Side-chain substitutions in a minibinder for an I42 family protease inhibitor

The starting design is a 78-residue minibinder that lays its beta sheet against a protease inhibitor I42 family protein from the Bacteroidota/Chlorobiota group. All structures here are predicted, and every binding verdict is calculated from them, not measured.

Target: MRNYFIILMFSLTYLGCNSKGSNSINRVDYDIEVGELFQVELNANRTTGYSWKWMNSESISIVDSIDLSYKPDTSALVGSGGAEIWIFKGMKPGIDSLKFEYSRPWEQNSVSKSKVVTIRVK

Starting binder: MYLTYKQQFEYIKENYGITDEEIKMLLPSEEYNTVVVFLKDGKWVGVFQEEEPFVNVLYDKFGNVLRQEYVPYEEVLQ

Predicted starting complex, target first:
Amino acid sequence: MRNYFIILMFSLTYLGCNSKGSNSINRVDYDIEVGELFQVELNANRTTGYSWKWMNSESISIVDSIDLSYKPDTSALVGSGGAEIWIFKGMKPGIDSLKFEYSRPWEQNSVSKSKVVTIRVK
Amino acid sequence: MYLTYKQQFEYIKENYGITDEEIKMLLPSEEYNTVVVFLKDGKWVGVFQEEEPFVNVLYDKFGNVLRQEYVPYEEVLQ
């Protein structure tokens, strides 16, 4: 008595559960067309002397960085960080990964965070 | 001995020839005893005093280092 239709509802949810770990580039963070903009937001506190750097920019041709702004944390919470807002544009078709490091340029071995973002431009 | 926020700000203006009209905002940090000056054109600059040698760094809008110099601490204080 009751709950027979609950079984019916969840049986269709298994169709998408086989997302595969892969040795390849099937993990795409942004899938865009040529000329489309996308945004990468990276937590940053520039008063520490740390900032993000796009480490492989010279080897990437499928996107360009067209803007970068810094949004300091405006919350009332002391010690909150801010964010760097990176704006990219798709330039030509391809798949590649953008590599970012959070470091101080004057300090050897100072990388404290890193980020990889995989982009497909169609 | 560390530069105060005021000494950092005055040093930055004189060293880089920055006018008040060019400044978008100042962002202090009590933890690091630094003030970072943000310019209207997207550049920013700070004096970083955590570990010797102390440095001043000017960044372009995209975070590239335009200038990086050691701070002549004794000369700047007086």

The binder's first two strands cover the target's short R46–T48 helix and nearby Y70 and P72. Its later strands meet target P105 and W106, while a binder loop reaches target I66–L68. Each round makes one substitution in the parent, the best design so far.

Q: Binder Y32, in a loop, rests against target T48. Is the Y32Q variant predicted to outperform the parent at binding?

A: No, they perform about alike. Glutamine still meets T48, and binder W44 picks up target S51. The ring seems dispensable here. The parent stays.

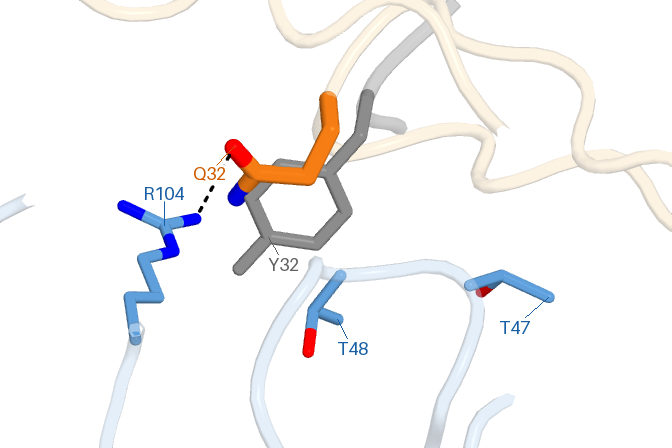
Y32Q near target T47, T48 and R104, with the old side chain gray, the new one orange and target residues blue. Dashes in these pictures mark polar contacts in a single prediction; the text counts only contacts that most of the models share.

Q: Binder F62, in a loop, lies across target I66, D67 and L68. Where does F62R stand relative to the parent in predicted binding?

A: About level. Arginine trades that packing for a hydrogen bond to the backbone of target S65, and binder K61 loses its salt bridge to target D67. The gain may offset the losses, or this loop's contacts may matter little. The parent is kept.

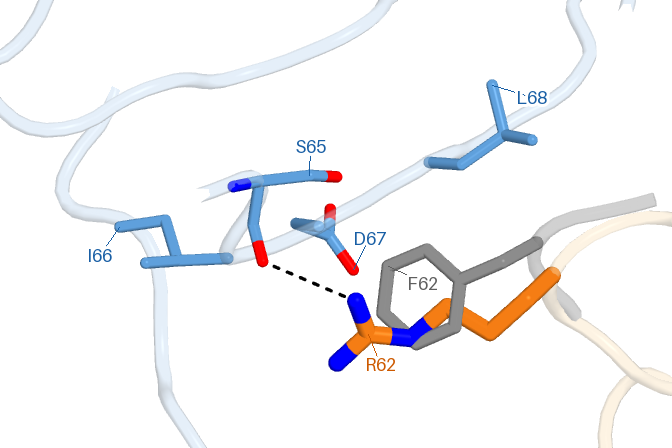
F62R beside target S65, I66, D67 and L68.

Q: Binder Y70, on strand 5, has no lasting contact with the target. Does Y70F improve predicted recognition?

A: Yes, recognition improves. Phenylalanine settles against target W106. Binder T34 gains a hydrogen bond to the backbone of target T47 and binder W44 reaches target S51, although binder E50 now sits near the like-charged target E107. Without its hydroxyl, the ring probably fits better into the nonpolar cluster around W106. Y70F is carried forward.

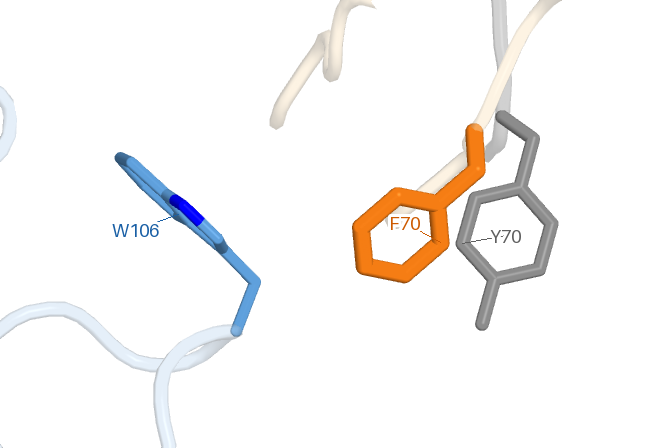
Y70F with target W106.

Q: Binder S29, on strand 1, touches target T47. Should we worry about S29D harming binding?

A: No, it is predicted to leave binding much as it was. Aspartate keeps the contact and adds a hydrogen bond to T47, but binder T34 loses its own bond to that residue and binder W44 leaves target S51. One hydrogen bond may simply replace another. Serine stays.

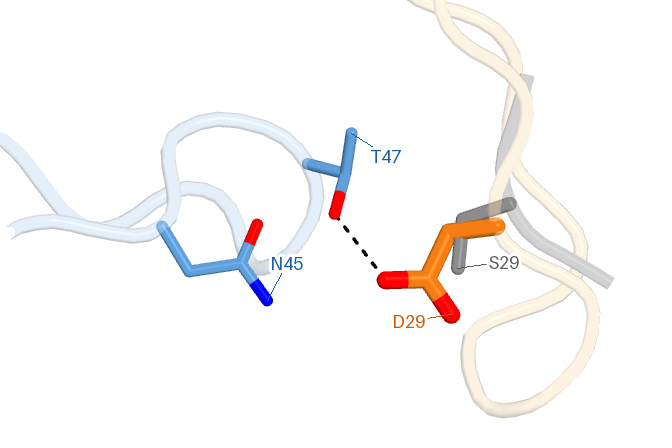
S29D near target N45 and T47.

Q: Binder V36, on strand 2, also sits against target T47. Does V36Y bring stronger predicted binding than the parent's?

A: No, it weakens sharply. The variant has no reliable bound pose, so its contacts cannot be read. Tyrosine is probably too bulky for the space between the sheet and the target helix. Valine stays.

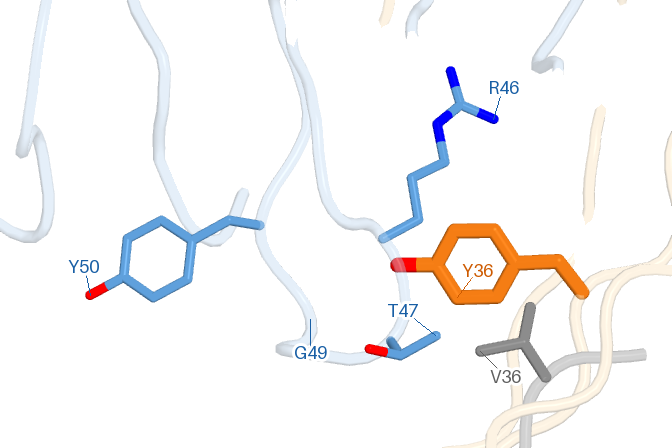
V36Y with target R46, T47, G49 and Y50.

Q: Binder V55, on strand 4, presses against target W106. If V55E were made, would predicted binding suffer?

A: Yes, severely. Glutamate still touches W106, and binder Y59 gains contact with W106 and a hydrogen bond to the backbone of target G49. However, binder F70 leaves W106 and binder T34 loses its bond to target T47. A charge in this nonpolar cluster is likely costly, since it must shed water. The substitution is dropped.

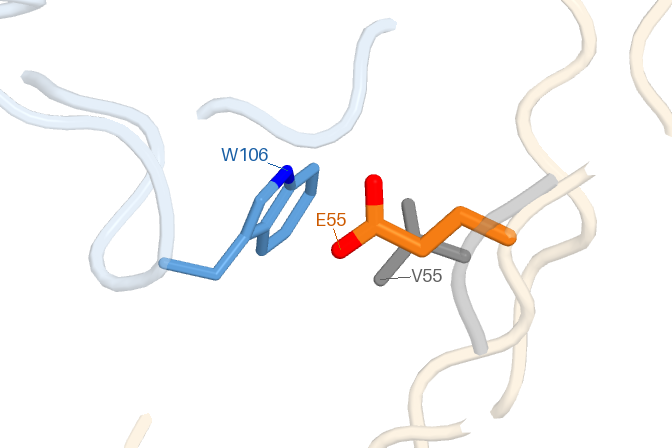
V55E with target W106.

Q: Binder K61, in a loop, forms a salt bridge with target D67. Is the K61F variant expected to outperform the parent?

A: No, it underperforms. The pose shifts, with F61 meeting target L68 and S69 and its backbone hydrogen-bonding to target R46. Binder W44 and Y59 move onto target G49, while binder Y59, F62 and Q68 lose target P105, D67 and W106, respectively. F62R lost the same salt bridge without evident cost, so the shift is the likelier cause. Lysine stays.

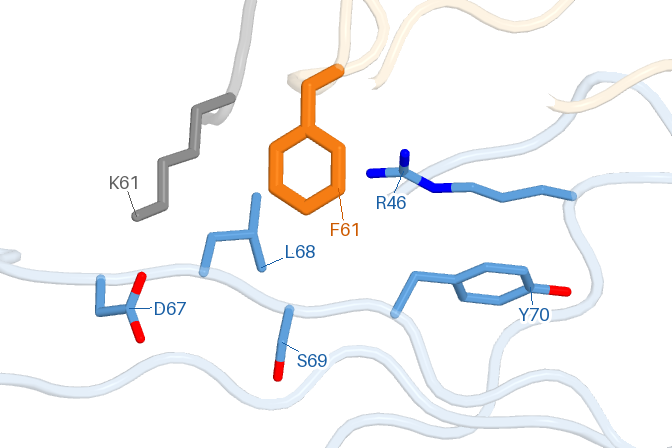
K61F among target R46, D67, L68, S69 and Y70.

Q: Binder L27, on strand 1, spans target T47 and P72. Where does L27A stand against the parent in predicted binding?

A: Far behind. Alanine only grazes T47 and misses P72, and the hydrogen bond from binder T34 to T47 disappears. Leucine probably fills a space that a methyl group leaves empty. The parent is kept.

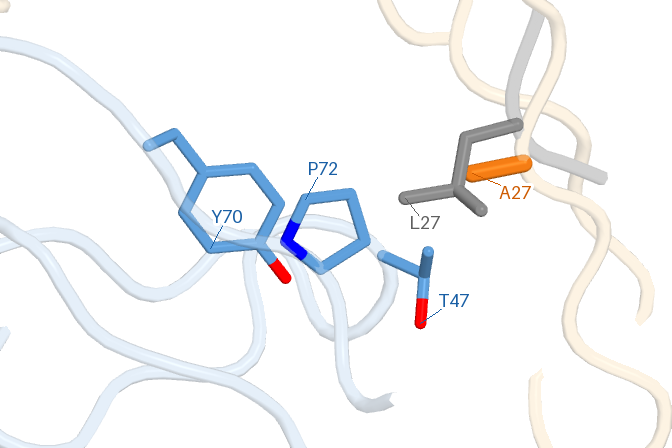
L27A near target T47, Y70 and P72.

Q: Binder G63, in a loop, just brushes target L68. Does G63V improve predicted recognition of the target?

A: No, recognition worsens greatly, and no dependable pose emerges. So faint an original contact does not explain this. Glycine may allow a backbone turn that beta-branched valine cannot easily adopt. Glycine stays.

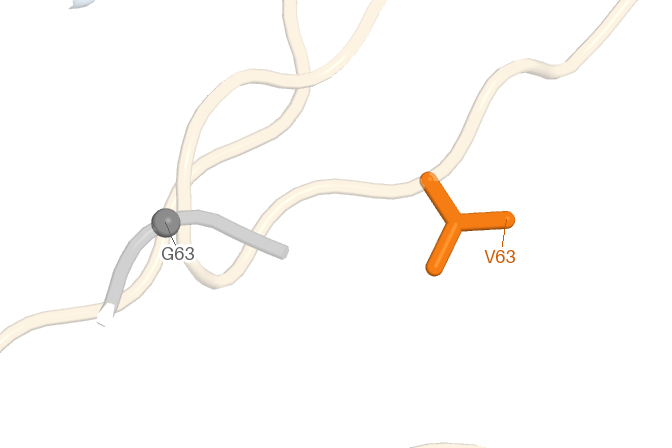
G63V, with the variant laid onto the parent's pose and no target residue close enough to be drawn.

Q: Binder F38, on strand 2, nestles against target R46 and Y70. Is there reason to worry about F38K?

A: Yes, binding is predicted to become much worse. The model cannot place this variant with confidence. Lysine removes a broad, flat packing surface, a likely cause, and its charge beside R46 may add repulsion. The substitution is dropped.

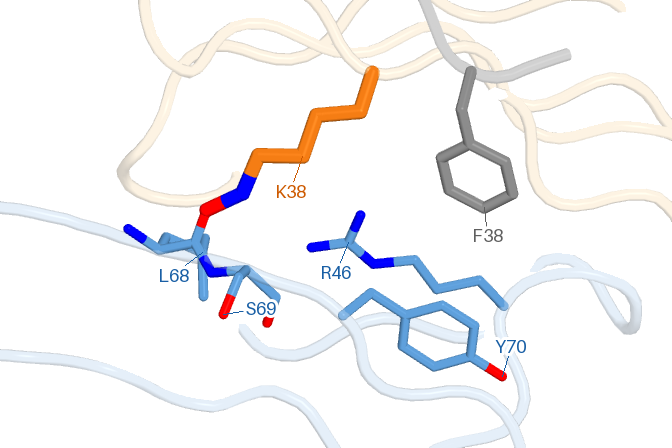
F38K with target R46, L68, S69 and Y70.

Q: In the present parent, binder F62 runs along target S65, I66, D67 and L68. Does F62M bring stronger predicted binding?

A: No, it roughly matches the parent. Methionine retains only D67 and L68. With arginine also tolerated, this loop position appears not to need a ring. The parent stays.

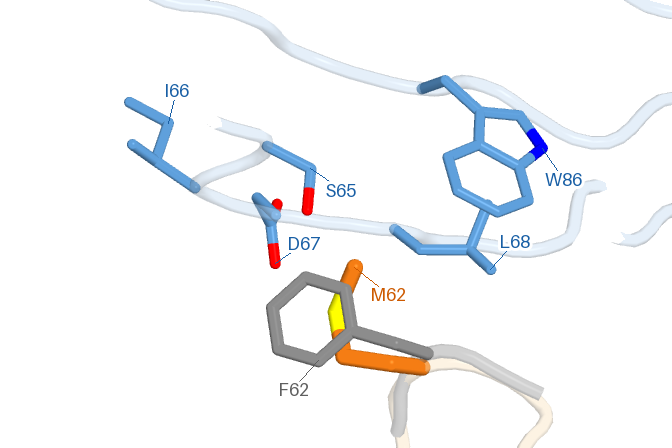
F62M near target S65, I66, D67, L68 and W86.

Q: Binder W44, on strand 3, leans on target R46 and S51. If W44Q were made, would predicted binding suffer?

A: No, it would hold about steady. Glutamine hydrogen-bonds to R46 and binder L27 gains target Y70, while binder V36, Y59 and K61 lose target T47, P105 and D67, respectively. A polar bond apparently serves about as well as the large ring. Tryptophan stays.

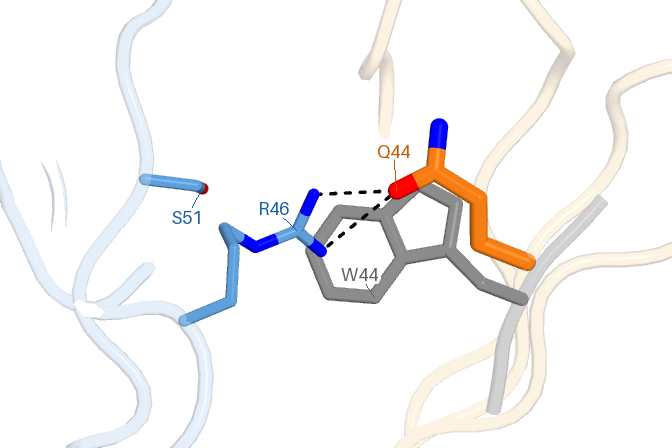
W44Q with target R46 and S51.

Q: Consider again binder F38, against target R46 and Y70. Is the F38V variant predicted to outperform the parent?

A: No, it falls well short. Valine makes no persistent target contact, binder L27 loses target T47, and binder E50 parts from both target R104 and E107. Since uncharged valine fares badly too, the lysine result probably reflects more than charge: the site seems to need the ring's size and shape. Phenylalanine stays.

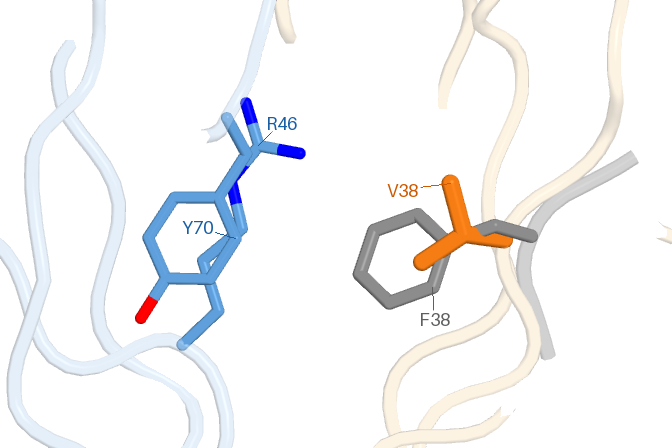
F38V with target R46 and Y70.

Q: Binder T34, on strand 2, hydrogen-bonds to the backbone of target T47. Where does T34S stand relative to the parent in predicted binding?

A: Ahead. Serine keeps the hydrogen bond, and binder F48 now reaches T47, though binder F62 loses target L68. Removing the methyl group may let the sheet settle more closely around the helix. T34S is carried forward.

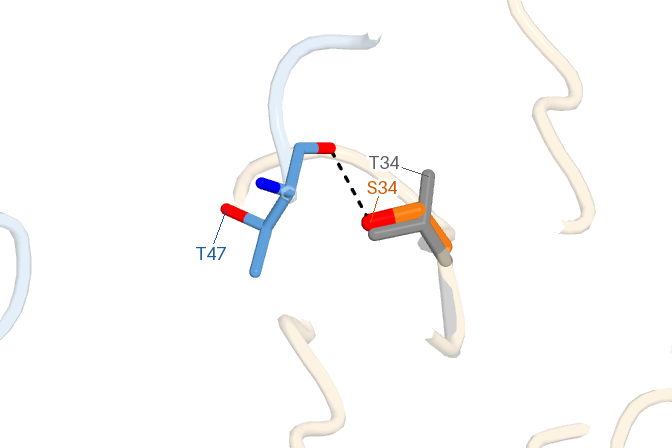
T34S with target T47.

Q: Binder P28, on strand 1, makes no sustained contact with the target. Does P28V improve predicted recognition?

A: No, recognition is essentially unaffected. Valine does not engage the target either, which probably explains the tie, although binder F62 regains target L68. Proline stays.

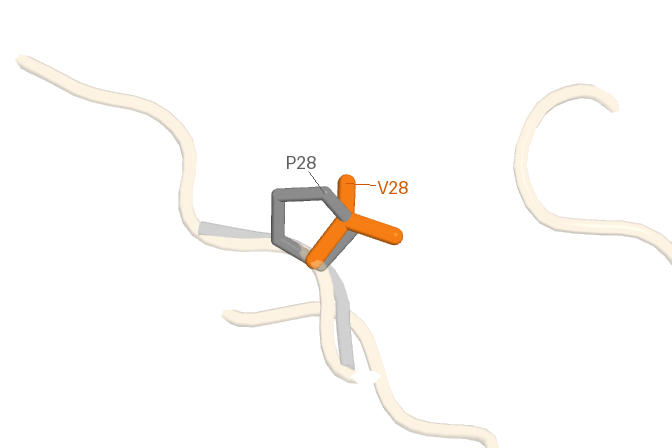
P28V, with no target residue close enough to be drawn.

Q: Binder Y2, in a loop at the N-terminus, has no regular target contact. Should Y2K be a worry for binding?

A: No, predicted binding hardly changes. Lysine likewise stays clear of the target, so the new charge presumably has little to act on. The parent is kept.

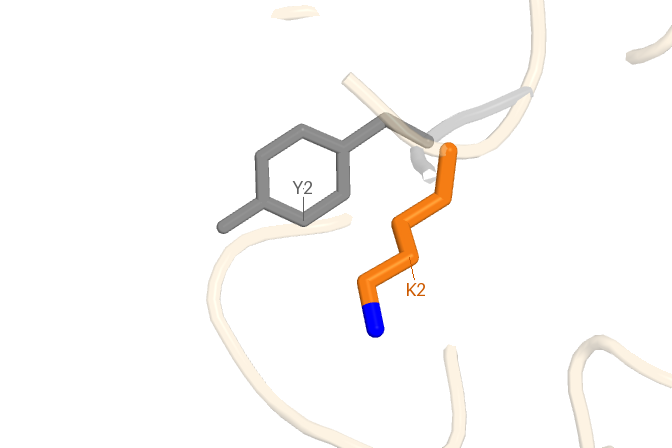
Y2K, with no target residue near enough to appear.

The best design overall carries T34S/Y70F. It is predicted to bind far better than the start, and its interface is modelled with confidence.

Final binder: MYLTYKQQFEYIKENYGITDEEIKMLLPSEEYNSVVVFLKDGKWVGVFQEEEPFVNVLYDKFGNVLRQEFVPYEEVLQ

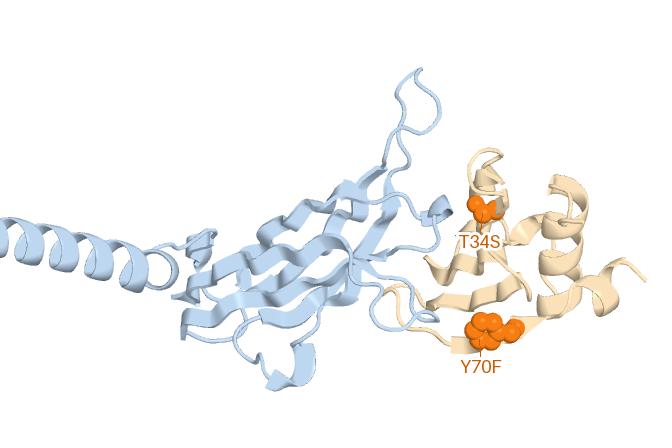
The whole final complex, with the target pale blue, the binder pale orange and the side chains that differ from the start as orange spheres.

The predictions favor a closely fitted, mostly nonpolar sheet over two parts of this target. Around the target's helix, they favor leucine at binder 27 to span T47 and P72, compact valine at binder 36 against T47, phenylalanine at binder 38 against R46 and Y70, and serine at binder 34 to bond with the T47 backbone. Around target W106, they favor valine at binder 55 and phenylalanine over tyrosine at binder 70. Binder F48, V57 and Q68 also touch W106, but their contributions are untested.

Binder positions 2, 28, 29, 32, 44 and 62 tolerate the alternatives tried, with no clear predicted gain. The changes to avoid are shrinking binder 27, removing the ring at 38, adding bulk at 36, placing a negative charge at 55, and putting large or branched nonpolar residues in place of the binder's loop residues K61 and G63.